Biochemist: How does our starting minibinder sit on its target, the ferric uptake regulation protein from Bacteroidales?

Target sequence: MQEKEVYDYLTAHGVKASVQRVAVMQYLLQQMGHPTVDEIYQALVDHIPTLSKTTVYNTLRLLMEHGVVRMLTIDGKNANFDGVTEPHAHFLCHQCGRIFNIESPSELLAAPPTAPQGFAIETADLYYRGVCPDCLAKQDT

Starting binder: SAERNFIKNMSFKELAIVYDAAVSAARKLRAAGKLKTDEDEFIDLFWKKLTKRMSGVDEGEFKIFARAAYKKVRNSKTDEEINDAIDDLLFQ

The two are predicted to dock like this:
């Protein structure tokens, strides 16, 4: 996504643009991965030396509050961040540590769970864990 | 406005360099107690930091922009206020 599209996207979601907010959002939208705060910081700090890890984290919190970023807890120890907010599932390979996007099995994500009395469901996550195809192929050789 | 001529055709990468140079210059002068009073030193330091990373910079358009940036940042009391002031100028 080009910078103008990122600016328009943030503005459409009520986020006041800044150089650091646009940079973080653009990085997330250009990556196929699911970076941590540290990975985002390291990717941008040579480009924007005045950036801090605290600013990256606060930016991600703001972007989550406005619905343009999701936090993944699939790893259990590190928060991973995703600029794709359309419903989809994630897969963690416990051998290589990579996190993959999985096409949403629409019945699992689209079907509302039976909600307990008076609960308001705001989000749902579907996480798979196992061994990815690349790691399986290495086992077979 | 005339101050926007300097940045109007810049890529985001170029805007980030301008942002960083301006913020860095302002933070340095504030730490030295000079930001509120020393516009010329701000402009000189901003120019130096900018031209270290960017070539082909129109000095006349730069100075118009830098004076607008100075007016925005001169009374800042924190690094966050400096950042916000420069962002406001870039994303008017």
């Amino acid at each position: 996504m080009q910078e103008k599209e990122v600016y328009d996207y943030l503005t459409a979601h009520g986020v006041k643009a800044s150089v650091q907010r646009v940079a973080v959002m653009q990085y997330l939208l250009q990556q196929m991965g699911h970076p941590t705060v540290d990975e985002i910081y390291q990717a941008l700090v040579d480009h924007i030396p005045t950036l801090s890890k605290t600013t990256v984290y606060n930016t991600l919190r703001l972007l989550m509050e406005h619905g343009v970023v999701r936090m993944l807890t699939i790893d259990g120890k590190n928060a991973n961040f995703d600029g794709v907010t359309e419903p989809h599932a994630h897969f963690l390979c416990h051998q290589c540590g990579r996190i993959f996007n999985i096409e949403s099995p629409s019945e699992l994500l689209a079907a509302p769970p039976t909600a307990p009395q008076g609960f308001a469901i705001e989000t749902a996550d579907l996480y798979y864990r196992g061994v990815c195809p690349d790691c399986l192929a290495k086992q077979d050789t | 406005s005339a101050e926007r001529n300097f940045i109007k055709n810049m890529s985001f990468k170029e805007l980030a360099i301008v942002y960083d140079a301006a913020v860095s210059a302002a933070r340095k002068l504030r730490a030295a107690g000079k930001l509120k009073t020393d516009e010329d030193e701000f402009i000189d330091l901003f120019w130096k930091k900018l031209t270290k990373r960017m070539s082909g910079v129109d000095e006349g358009e730069f100075k118009i922009f830098a004076r607008a940036a100075y007016k925005k940042v001169r009374n800042s009391k924190t690094d966050e206020e400096i950042n916000d002031a420069i962002d406001d100028l870039l994303f008017q």

Structural biologist: Every structure and binding outcome here is computed, and none has been checked by experiment. The binder mainly uses helices 2 and 5. From helix 2, Phe12 lies against the target's Glu3, Val19, Val22 and Ala23, while Tyr19 meets target Val19 and hydrogen-bonds to Gln20. Binder Asp20 and Val23 reach the target loop carrying Pro49 and Thr50, where Asp20 hydrogen-bonds to Thr50.

From helix 5, Phe91 nestles among the target's Tyr7, Ala17, Ser18 and Val19. Binder Asp87 hydrogen-bonds to the backbone of that valine, and Asp88 forms a salt bridge with target Lys16. Helix 3 adds Arg53, which bonds to the backbone of target His47. This design is our first baseline.

Biochemist: What does A2R/I43V do, in helices 1 and 3?

Structural biologist: Predicted binding is essentially unchanged. Neither position keeps contact with the target before or after the edits, so the baseline stays.

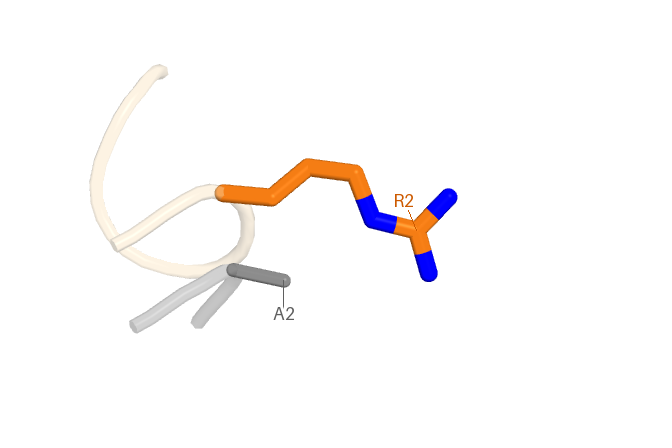
The A2R edit, with no target residue near enough to draw; close-ups show the old side chain in gray, the new in orange and target residues in blue. Only one of the repeated predictions is pictured each time, with dashes for its possible hydrogen bonds; the text goes by what most predictions agree on, which may be fewer bonds.

Biochemist: And R27Q, in helix 2?

Structural biologist: Computed binding stays about level. Arg27 only grazes target Thr50, and glutamine gives up that touch, while binder Ala16 gains contact with target His47. The arginine seems to contribute little, and the edit isn't kept.

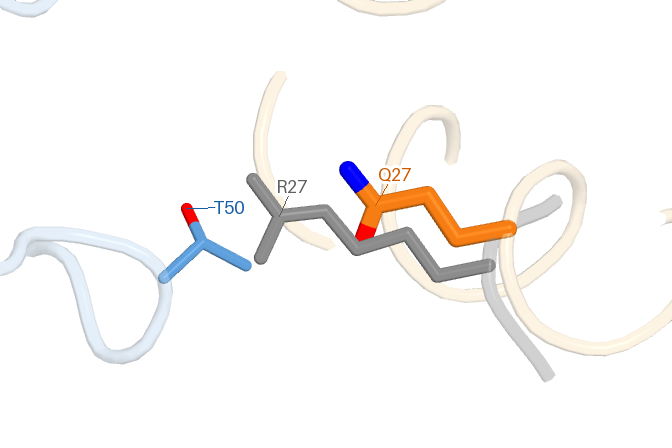
The R27Q edit beside target Thr50.

Biochemist: What about F12M/D87E?

Structural biologist: Predicted binding is greatly reduced, and the binder can't be placed reliably. Methionine replaces the flat ring that lay on a largely nonpolar patch. Glutamate keeps Asp87's charge, but its extra length might spoil the fit beside target Ser18 and the Val19 backbone. Either edit could be responsible, and both are dropped.

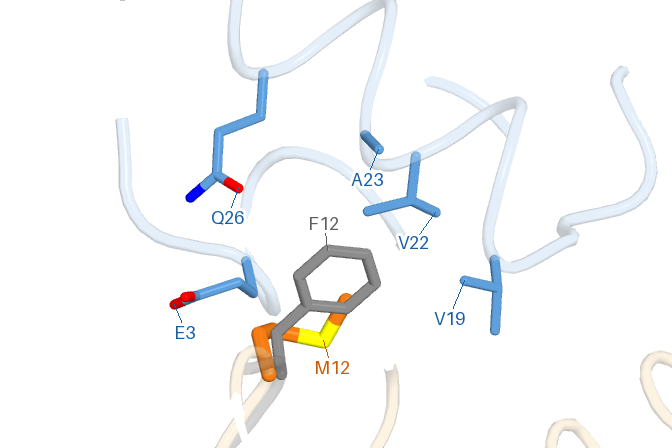
The F12M edit, laid onto the baseline pose, with target Glu3, Val19, Val22, Ala23 and Gln26.

Biochemist: How does F12I/F91Y fare?

Structural biologist: The modelled interaction gets weaker. Relative to phenylalanine, Ile12 loses target Val19 and picks up Gln26. Tyr91 keeps the old ring's neighbors and adds target Val22. Elsewhere, binder Ala16 meets target Ile48, but Tyr19 lets go of target Gln20. A branched side chain may be a poor substitute for the ring at position 12, though this variant can't separate the edits. We keep the baseline.

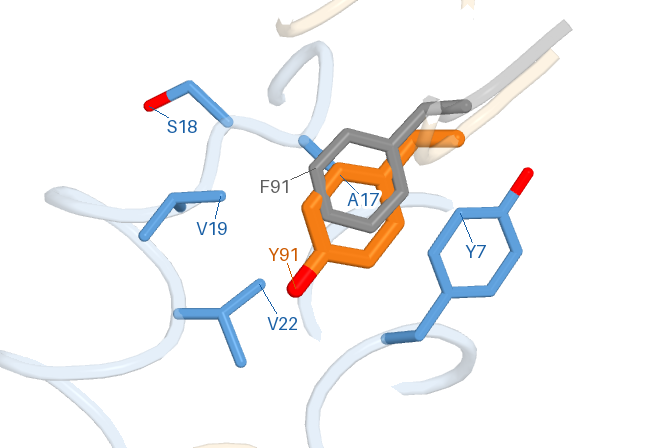
The F91Y edit among target Tyr7, Ala17, Ser18, Val19 and Val22.

Biochemist: What happens with Y19L/D87G?

Structural biologist: Computed binding goes down sharply, leaving no trustworthy arrangement to inspect. Leucine lacks the ring and hydroxyl that Tyr19 offered to target Val19 and Gln20. Glycine removes the side chain that bonded to the target backbone, and it also tends to loosen helices. Any of these losses could matter, and the variant is set aside.

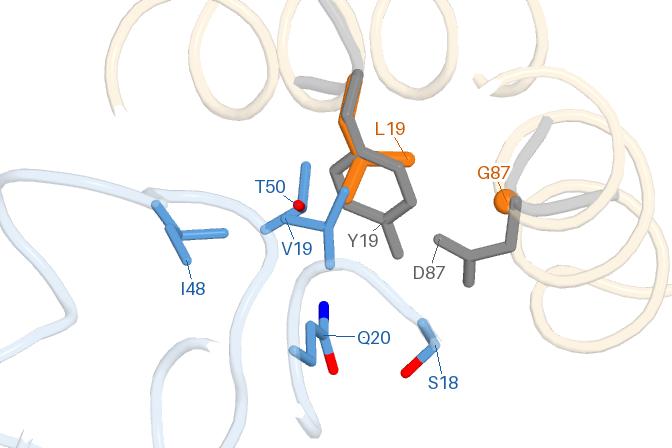
The Y19L/D87G edits, laid onto the baseline pose, with target Ser18, Val19, Gln20, Ile48 and Thr50.

Biochemist: And R53N on its own?

Structural biologist: It is predicted to weaken binding. The hydrogen bond to the backbone of target His47 disappears, and Asn53 finds no lasting partner. Asparagine can donate hydrogen bonds too, but it is probably too short to reach from helix 3. Arg53 stays.

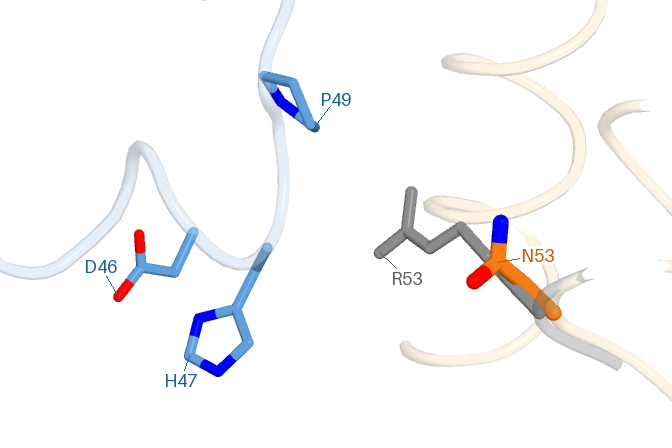
The R53N edit near target Asp46, His47 and Pro49.

Biochemist: What does F91M do?

Structural biologist: Predicted binding is much reduced, and the binder's placement becomes uncertain. This single edit shows that position 91 matters. Methionine is hydrophobic too, so I infer that the site formed by target Tyr7, Ala17, Ser18 and Val19 prefers a broad, rigid ring. The baseline stands.

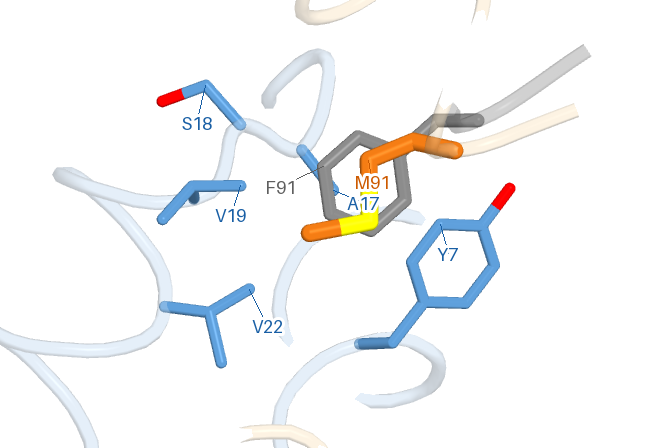
The F91M edit with target Tyr7, Ala17, Ser18, Val19 and Val22.

Biochemist: How about R53K/D88S?

Structural biologist: Computed binding goes down, and the pose is too uncertain for me to describe new contacts. Lysine stays positive but lacks arginine's reach and forked hydrogen-bonding tip, which may matter at target His47. Serine can't form the salt bridge with target Lys16. I can't divide the loss between them, and neither is kept.

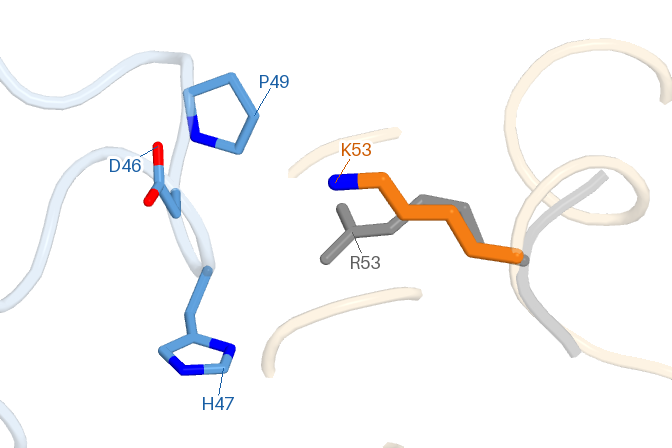
The R53K edit near target Asp46, His47 and Pro49.

Biochemist: What comes of V23K, in helix 2?

Structural biologist: The modelled interaction gets weaker. Valine simply rests against target Thr50, whereas lysine keeps that contact and adds hydrogen bonds to target Gln20 and Thr50, so the contacts don't explain the decline. Perhaps confining a flexible, charged side chain costs more than those bonds return. Val23 remains.

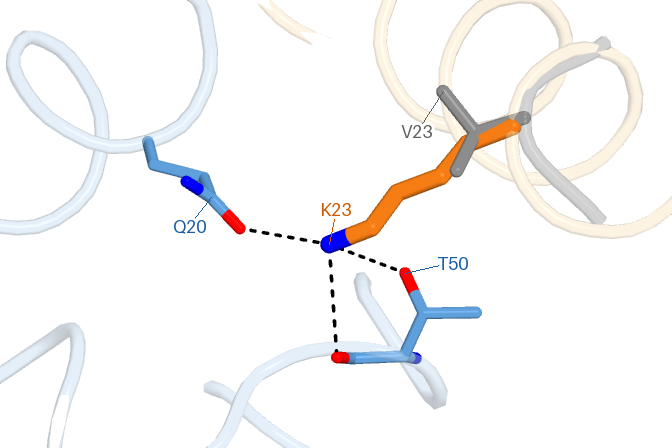
The V23K edit with target Gln20 and Thr50.

Biochemist: And K13L/D88R?

Structural biologist: That pair is predicted to weaken binding severely, with no dependable pose. Lys13, in helix 2, only brushed target His47, while Asp88 paired with target Lys16. Arginine would put a positive charge beside that positive lysine. Repulsion is plausible, although K13L may contribute, and both edits are discarded.

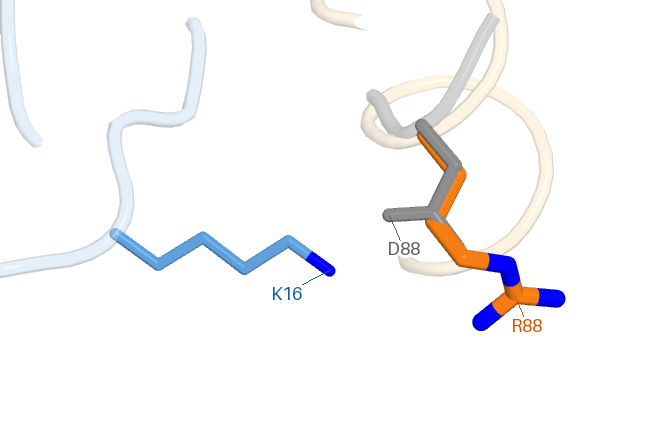
The D88R edit beside target Lys16.

Biochemist: What about R27W/F91Y?

Structural biologist: Predicted binding is improved, and this becomes the baseline. Where Arg27 skimmed target Thr50, tryptophan settles against it, plausibly offering a broad surface to the threonine's methyl group. Tyr91 keeps a ring against target Tyr7, Ser18 and Val19, though Ala17 drops out. Binder Ala16 gains target Ile48, and Tyr19 loses its hydrogen bond to target Gln20. It is tempting to credit tryptophan, since F91Y also appeared in a variant that did worse, but neither edit is seen alone.

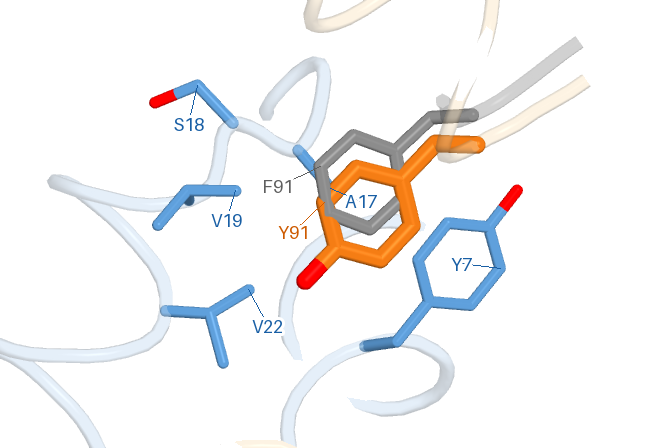
The F91Y edit with target Tyr7, Ala17, Ser18, Val19 and Val22.

Biochemist: On that baseline, what does N9G/A69V do?

Structural biologist: Computed binding goes down steeply. Position 9, in a loop, and position 69, in helix 4, have no stable contact with the target in either design, so the contacts offer no explanation. A looser loop or a crowded helix might disturb the binder's shape, but that is conjecture. Neither edit goes forward.

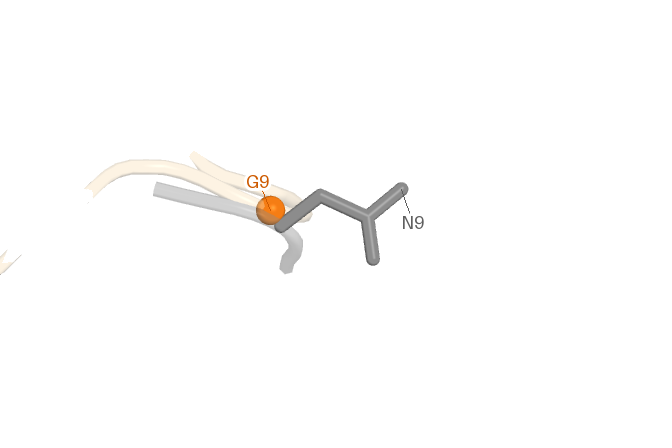
The N9G edit, with no target residue close enough to show.

Biochemist: And I86V, in helix 5?

Structural biologist: Predicted binding is about the same. Neither side chain engages the target. Binder Lys13 and Ala16 now lean against target His47 without evident benefit, so we retain Ile86.

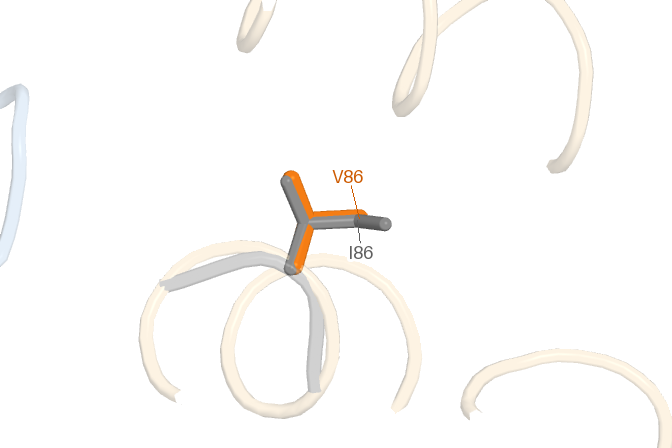
The I86V edit, with no target residue within drawing range.

Biochemist: How does L90M fare, in the same helix?

Structural biologist: Predicted binding is reduced. Leucine hardly reaches target Val19, and methionine makes fuller contact, but binder Asp20 stops nestling against target Thr50. A gain on one side of the interface may come at the other's expense. Leu90 stays.

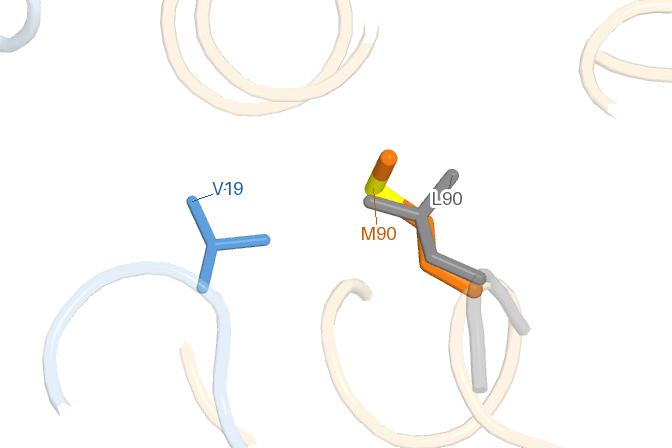
The L90M edit beside target Val19.

Biochemist: What happens with A16I, in helix 2?

Structural biologist: The modelled interaction gets stronger. Alanine touched target Ile48, while isoleucine spans both Ile48 and Val19. Binder Phe12 meanwhile trades target Val19 for Gln26. The larger nonpolar side chain probably fills space between two hydrophobic target residues. This edit earns the credit alone and joins the baseline.

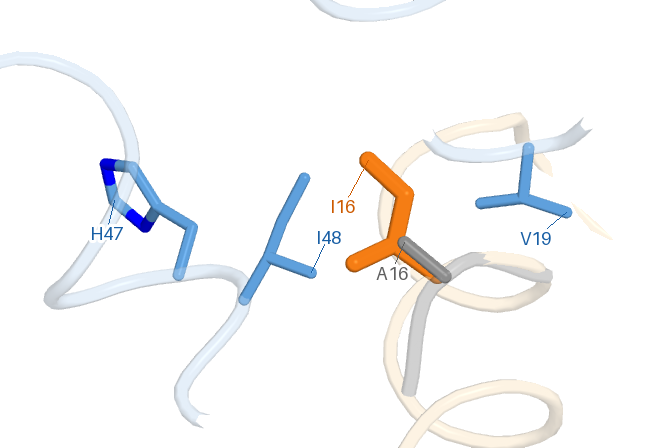
The A16I edit with target Val19, His47 and Ile48.

Biochemist: And N83E, in helix 5?

Structural biologist: Computed binding hardly moves. Asparagine has no persistent target partner, and glutamate makes only glancing contact with target Gln20, apparently too little to matter. It isn't adopted.

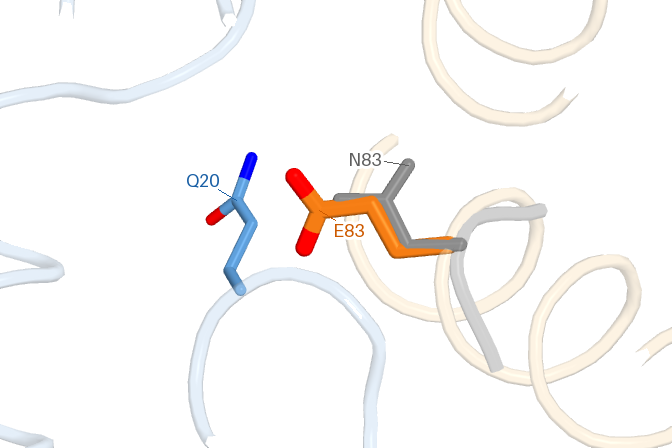
The N83E edit near target Gln20.

Biochemist: What about K28E/K72R, in helices 2 and 4?

Structural biologist: Predicted binding is effectively unchanged. Both positions stay out of the interface. Binder Asp20 gains contact with target Ile48, and binder Val23 with target Thr50, but no clear advantage follows, and the baseline holds.

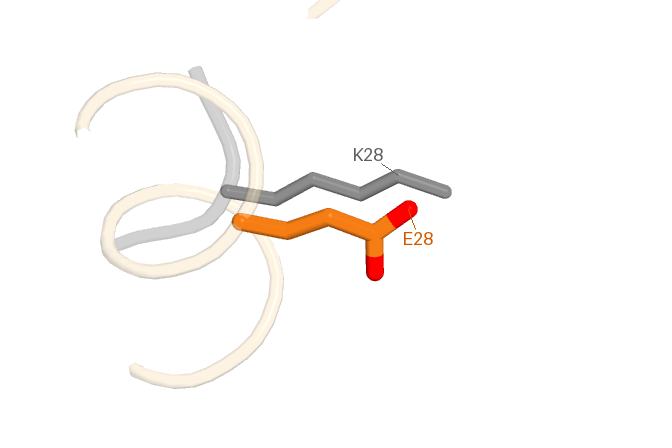
The K28E edit, with no target residue near enough to appear.

Biochemist: Which design comes out best overall?

Structural biologist: The one carrying A16I/R27W/F91Y. Its predicted binding is greatly improved over the start, and its interface is modelled with confidence. In that complex, Tyr91 touches target Ala17 as well as Tyr7, Ser18 and Val19, and hydrogen-bonds to target Glu3.

Final binder: SAERNFIKNMSFKELIIVYDAAVSAAWKLRAAGKLKTDEDEFIDLFWKKLTKRMSGVDEGEFKIFARAAYKKVRNSKTDEEINDAIDDLLYQ

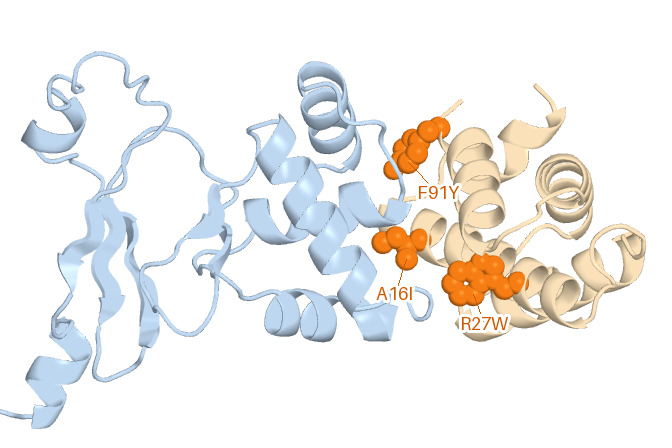
The whole final complex, with the target in pale blue, the binder in pale orange and side chains that differ from the start as orange spheres.

Biochemist: So what does this target want from a binder?

Structural biologist: The predictions favor nonpolar cover around target Val19. The clearest evidence is for an aromatic ring at binder position 91 and for a larger hydrophobic side chain, isoleucine, at 16, bridging to target Ile48. Rings at binder positions 12 and 19, and Trp27 against target Thr50, also look useful, though that rests on paired edits.

Around this core, the favored design keeps its polar anchors: long Arg53 reaching the target's His47 backbone, Asp87 at the target's Val19 backbone, and negative Asp88 opposite target Lys16. Of these, only Arg53 is edited alone. Binder Asp20 also holds target Thr50, but no variant tests it.

The predictions argue against methionine at binder position 90 or 91, lysine at 23, a shorter side chain at 53 and, probably, a positive charge at 88. They also caution against assuming that extra contacts help, or that edits away from the interface, such as N9G/A69V, are harmless.